Engineer: The target is the YpoC-like domain-containing protein from Paenisporosarcina: MIRFDAKHAHKEHLSGILSQWSTLKEMIQDAFKLKNKGVHEQMLLGIKLYEDLLVQVSESTSFKPDEIQDYEIIPLNGKERYIFIITNSNRYVASSQLNELFDETIKKIARLRIKSN

The starting binder is a 126-residue nanobody: EVQLLESGGGEVQPGGSLRLSCAASGFTSDILVMSWYRQAPGKQREWVSTIIIGRYTFYAESVKGRFTISRDNAKNTLYLQMSSLRAEDTAVYYCAARENDDDPYTVYGFDDFDYWGQGTLVTVKP

Co-folded model of the target and the binder:
Amino acid sequence: MIRFDAKHAHKEHLSGILSQWSTLKEMIQDAFKLKNKGVHEQMLLGIKLYEDLLVQVSESTSFKPDEIQDYEIIPLNGKERYIFIITNSNRYVASSQLNELFDETIKKIARLRIKSN
Amino acid sequence: EVQLLESGGGEVQPGGSLRLSCAASGFTSDILVMSWYRQAPGKQREWVSTIIIGRYTFYAESVKGRFTISRDNAKNTLYLQMSSLRAEDTAVYYCAARENDDDPYTVYGFDDFDYWGQGTLVTVKP
């Protein structure tokens, strides 16, 4: 079990990651609509941001994909959803799943942060 | 023509090491997912390890800690470094790959592969 680390999960610690994701998710959706080259690279950046979020709020120094189920903060069915996203990282439906996974994880962070206090 | 060519198989003593290679050629798009599978005599083919986007690695429980998958993206070559080999690792090892196409709406499973190699035999002596 890779435990949630409330000390590194306050809003000031997450603001950079969340701001970048807010911009990137709009860029990804626009890129799919316009069939722009580079949407896959943007998806890889979004996946990296999600991994950075997991590491930021956990007792972990690096992300290991094969251990994603061990993160306490991972949402229900998070392993299956993450694997679907990286397996289909250049697909539109994966962008929707990534956004949902981000949102659910942020909500879980907020809930666990409150419980720790 | 798309081809996957495995090499590096051979005989080894228990506890020994081998490194398998899979050279990919003829692809017109990026290769998104590559895997190793193995098939022991008289058994069904089983999944060994997968690398996605050249960096996300996954291992079957039976090989975790002993095998390392890696990929040289510049050469389109997949590797499997095997150590602490055991008799139950004796099998023909197959490379598999999935090409990255431009259809944003098609969905793939973890084990969906377009191309397979012919295999390379690994024998771990009793």

Where does it sit?

Analyst: On a mostly helical site. Binder CDR2 covers a largely hydrophobic patch that includes target L44, P65, Y82, I83 and I86, while CDR3 follows target T87 to V93, hydrogen-bonding to the loop around R91. Numbering runs sequentially along each chain, with no antibody scheme. Every structure and binding outcome here comes from computation, not experiment.

Engineer: Each round modifies the parent, the best design so far. What comes of the binder replacements I53→L and V107→P?

Analyst: They are predicted to boost binding, and both enter the parent. In CDR2, L53 rests against target L44 as isoleucine does. In CDR3, P107 keeps valine's contact with target F84 but loses V93. Proline may stiffen the loop in a useful shape, though neither replacement can be credited separately.

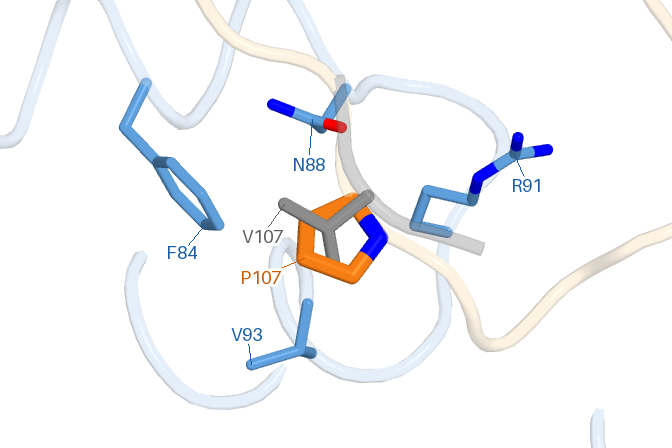
Binder V107→P beside target F84, N88, R91 and V93, with the old side chain gray, the new one orange and target residues blue. Here and below, any dashes link polar atoms that lie close in one sampled model; some don't hold up in repeat predictions, and the text doesn't count them.

Engineer: What about T57→I in CDR2?

Analyst: This is also predicted to boost binding, so it stays. Both threonine and isoleucine only graze target D66, which leaves the gain unexplained by contacts.

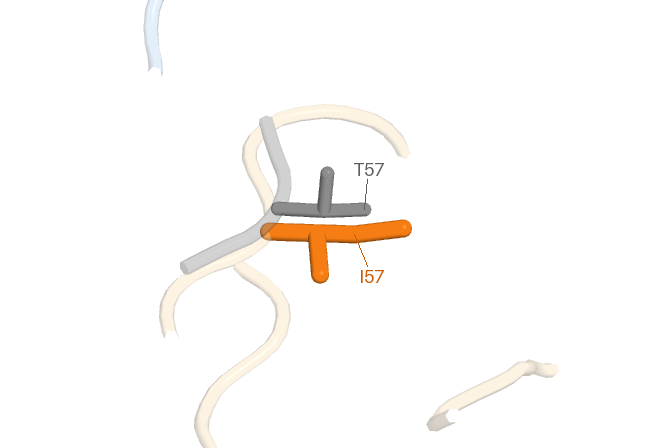
Binder T57→I, with no target residue near enough to draw.

Engineer: And Y105→P in CDR3?

Analyst: It is predicted to diminish binding sharply, and the parent stands. Y105 lies against target Y92, whereas the proline variant cannot be placed reliably. Removing the aromatic ring or constraining the backbone here could be responsible.

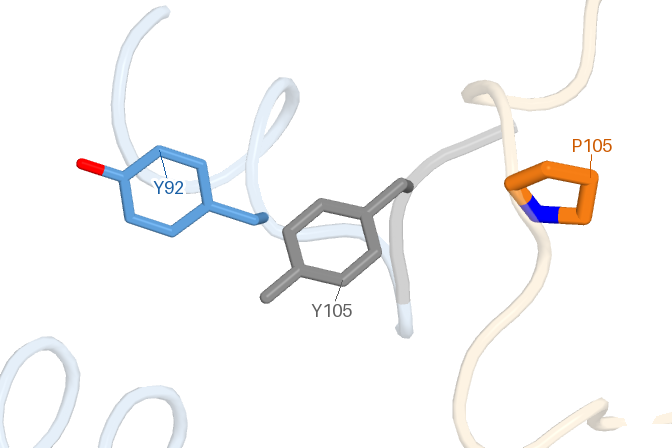
Binder Y105→P, overlaid on the parent's pose, beside target Y92.

Engineer: How does I52→Q fare together with N100→H?

Analyst: Predicted binding is greatly diminished, so neither is kept. In the parent, I52 in CDR2 contacts target I86, and N100 in CDR3 hydrogen-bonds to target N90. The variant has no dependable pose. A polar glutamine may suit the hydrophobic I86 poorly, but this round cannot separate the replacements.

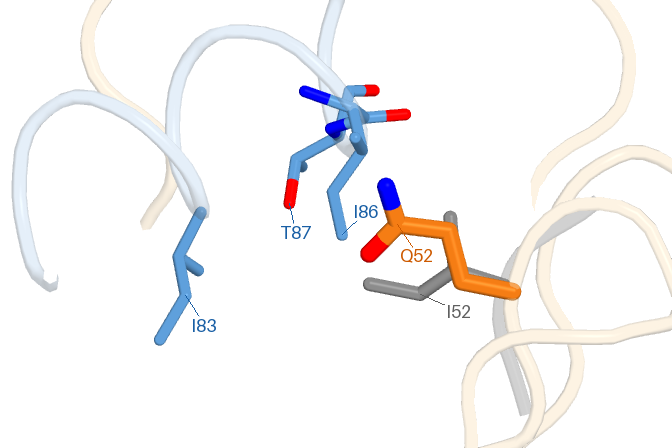
Binder I52→Q, overlaid on the parent's pose, near target I83, I86 and T87.

Engineer: What does N100→I do alone?

Analyst: It leaves predicted binding essentially unchanged, and the parent keeps N100. Isoleucine gives up the hydrogen bond to target N90 and leans on target H40, while the backbone of binder D101 picks up a bond to N90. These changes may roughly cancel.

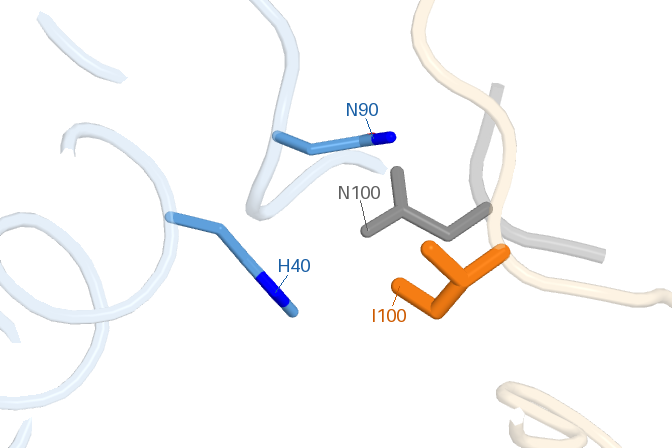
Binder N100→I with target H40 and N90.

Engineer: Further along CDR3, what happens with Y108→E?

Analyst: That is predicted to diminish binding severely and is dropped. The backbone hydrogen bond to target N88 survives, and packing against target R91 becomes a salt bridge. Charge pairing apparently does not make up for the lost packing, perhaps because glutamate is costly to pull out of water.

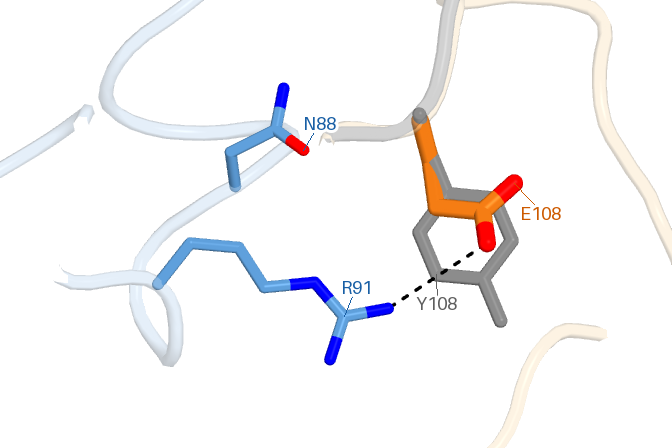
Binder Y108→E with target N88 and R91.

Engineer: And Y108→V with G109→S?

Analyst: The pair is predicted to boost binding and becomes the new parent. V108 keeps both the backbone bond to target N88 and the packing against R91, so a ring seems unnecessary here. S109, like glycine, only brushes target T87.

CDR2 contacts shift too. Binder Y56 trades target E51 for I47, binder F58 reaches target Y82, and the backbone of binder Y59 bonds to target D66, while binder L53 leaves target L44. The gain could come from either replacement, possibly through this rearrangement.

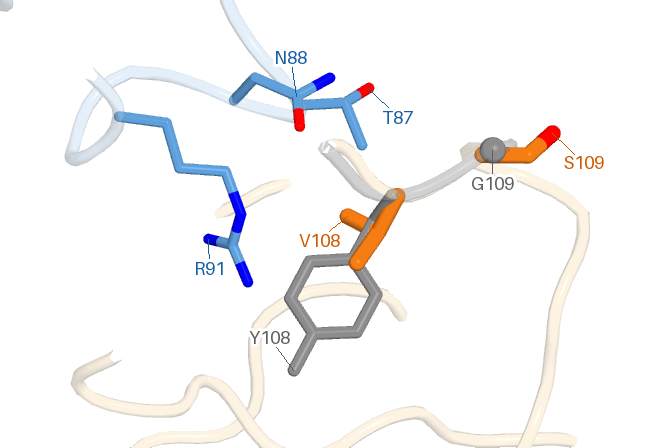
Binder Y108→V and G109→S with target T87, N88 and R91.

Engineer: Back in CDR2, what is the effect of I52→W?

Analyst: Binding is predicted to diminish steeply, so I52 remains. Tryptophan still meets target I86, and adds a hydrogen bond to its backbone and contact with target T87. However, binder Y56 loses target I47, and binder F58 loses target Y82 and I86. Binder R98 gains a bond to the backbone of target T87 but nears the likewise positive target R91. The bulky ring probably disturbs more than it adds.

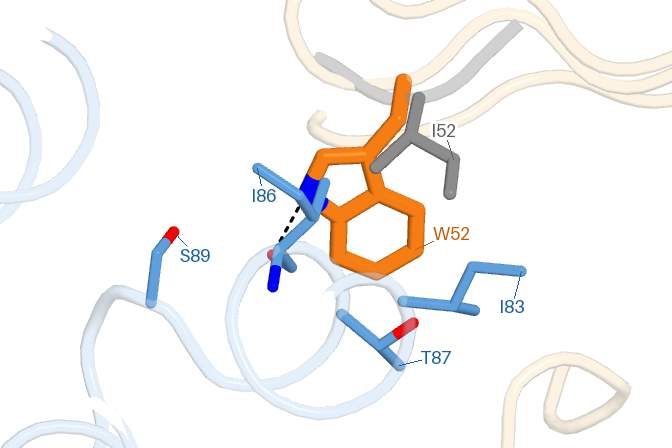
Binder I52→W among target I83, I86, T87 and S89.

Engineer: What follows from I57→V plus F58→P?

Analyst: They are predicted to diminish binding heavily, and both are discarded. Position 57 stays marginal to the interface. P58 retains target P65, D66 and K79 but lacks phenylalanine's reach to Y82, I83 and I86. Binder Y56 also loses much of its packing, although binder R55 gains a salt bridge to target E51. Uncovering the hydrophobic patch is a likely cause, with each replacement's share unknown.

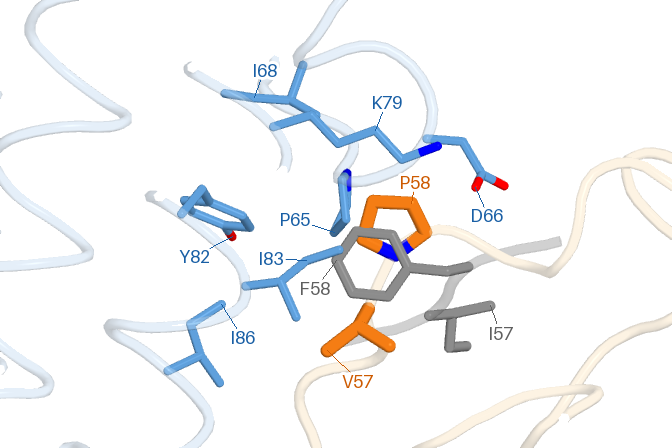
Binder F58→P and I57→V with target P65, D66, I68, K79, Y82, I83 and I86.

Engineer: How about Y56→E with P104→H?

Analyst: Strongly diminished binding is predicted, and the parent holds. There, Y56 nestles against target I47, P65, Y82 and I86, and P104 in CDR3 pairs backbone to backbone with target Y92. The variant's placement is too uncertain to read contacts from. A charge in the hydrophobic patch and a loosened CDR3 are both plausible causes.

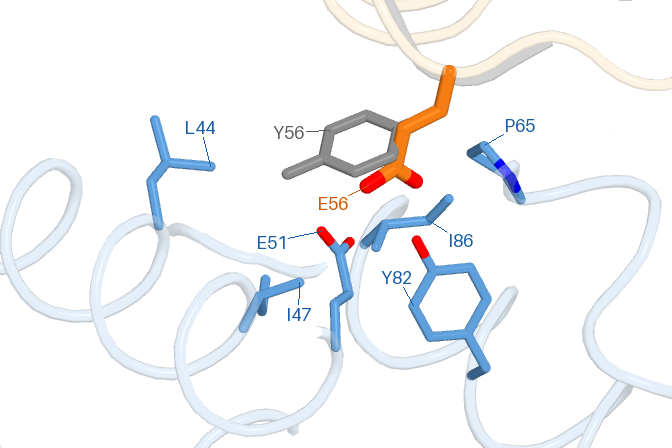
Binder Y56→E, overlaid on the parent's pose, with target L44, I47, E51, P65, Y82 and I86.

Engineer: Suppose I52→W comes with N100→G?

Analyst: The combination is predicted to diminish binding greatly and is not adopted. W52 again engages target I86 and T87, while binder Y56 loses target Y82. G100 gives up the bond to target N90 and finds no stable partner. Since I52→W alone has a similar outcome, tryptophan may be enough to explain this one.

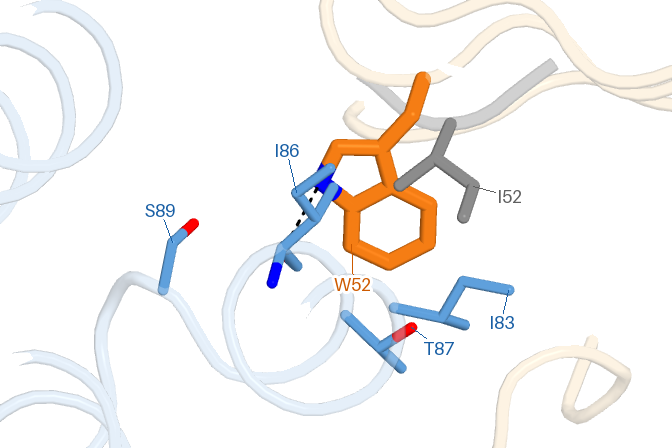
Binder I52→W in the paired variant, with target I83, I86, T87 and S89.

Engineer: What do Y56→F and F58→V do together?

Analyst: They diminish predicted binding by a wide margin, so neither carries forward. F56 keeps target I47, Y82 and I86 and exchanges P65 for L44. V58 merely skims target I83, in place of phenylalanine's broad contact, and K64 in the binder framework loses its salt bridge to target D66. This points toward the missing ring at 58, without isolating it.

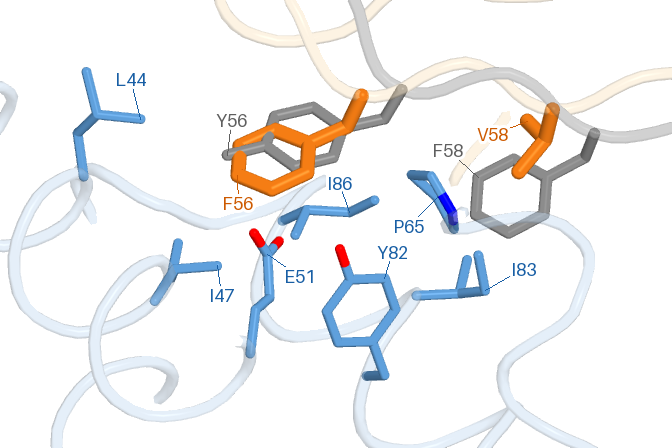
Binder Y56→F and F58→V with target L44, I47, E51, P65, Y82, I83 and I86.

Engineer: And V108→Y with F110→N, in CDR3?

Analyst: This round is predicted to diminish binding sharply, leaving the parent in place. Y108 keeps valine's contacts and adds packing against target N88 and a hydrogen bond to R91. N110, though, hardly reaches target I83 and T87, which F110 covers, and several CDR2 contacts shift. Tyrosine serves at 108 in earlier parents, so losing F110 is the likelier cause, though unproven.

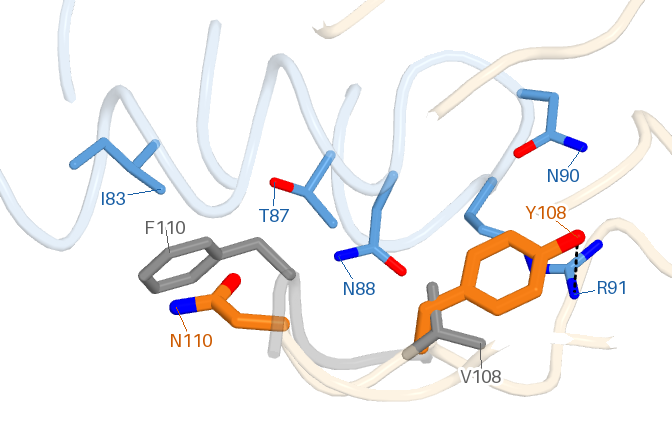
Binder V108→Y and F110→N with target I83, T87, N88, N90 and R91.

Engineer: What about I52→T by itself?

Analyst: Predicted binding diminishes drastically, and isoleucine stays. Threonine scarcely meets target I86, and binder F58 loses target P65, D66 and Y82. In CDR1, S29 and D30 gain hydrogen bonds to target K37 and H40 respectively, suggesting that the binder shifts. Given tryptophan's outcome too, position 52 seems to need both moderate size and hydrophobicity.

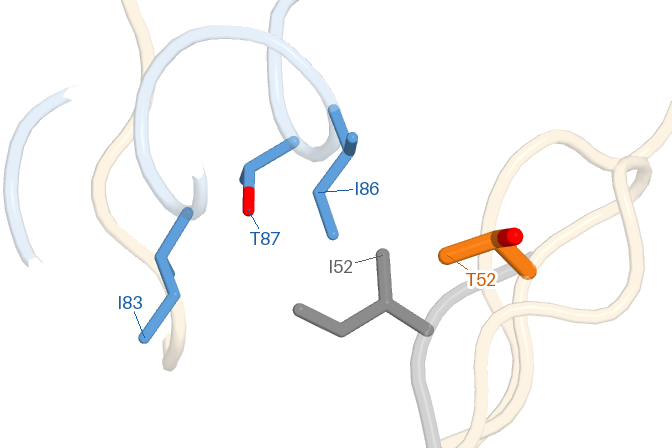
Binder I52→T with target I83, I86 and T87.

Engineer: How do D103→Q and T106→Y fare in CDR3?

Analyst: They are predicted to diminish binding and are not kept. Both positions hydrogen-bond to target R91 through their backbones before and after, so the contacts do not account for the decline.

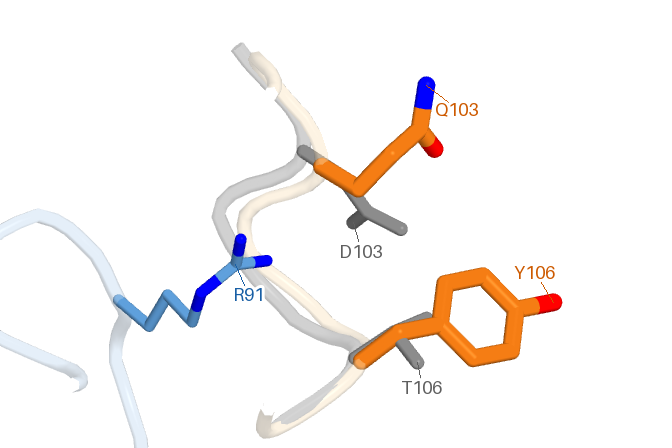
Binder T106→Y and D103→Q with target R91.

Engineer: Which design comes out best overall?

Analyst: The one carrying I53→L, T57→I, V107→P, Y108→V and G109→S. Together these are predicted to boost binding greatly over the start, with a confidently modelled interface. Its sequence is: EVQLLESGGGEVQPGGSLRLSCAASGFTSDILVMSWYRQAPGKQREWVSTIILGRYIFYAESVKGRFTISRDNAKNTLYLQMSSLRAEDTAVYYCAARENDDDPYTPVSFDDFDYWGQGTLVTVKP

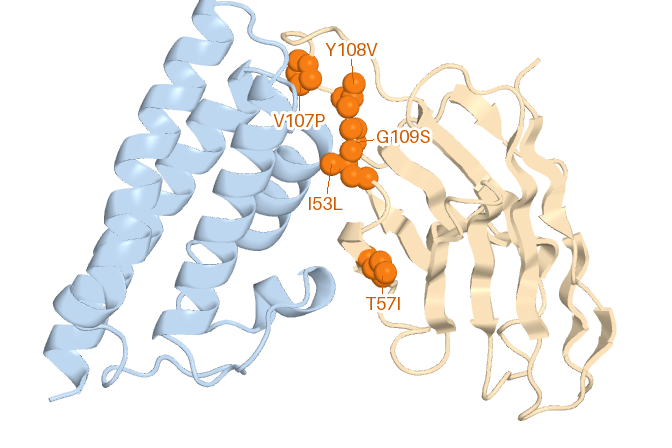
The final complex, with the target pale blue, the binder pale orange and side chains that differ from the start as orange spheres.

Engineer: So what does this target want from a binder?

Analyst: The predictions favor well-fitted hydrophobic cover around target Y82, I83 and I86: a medium aliphatic side chain at binder 52 and, judging from paired replacements, aromatic rings at 56, 58 and 110. Along target N88 to Y92, they favor a CDR3 that hydrogen-bonds largely through its backbone, with binder D101 pairing with target R91 and an uncharged residue at 108 packing against it. Tyrosine is preferred to proline at 105, while 100 accepts asparagine or isoleucine.

They disfavor bulky or polar residues at 52, glutamate at 108, and variants that strip the rings from the hydrophobic patch. Here, an added hydrogen bond or salt bridge is not expected to rescue a design that gives up this central packing.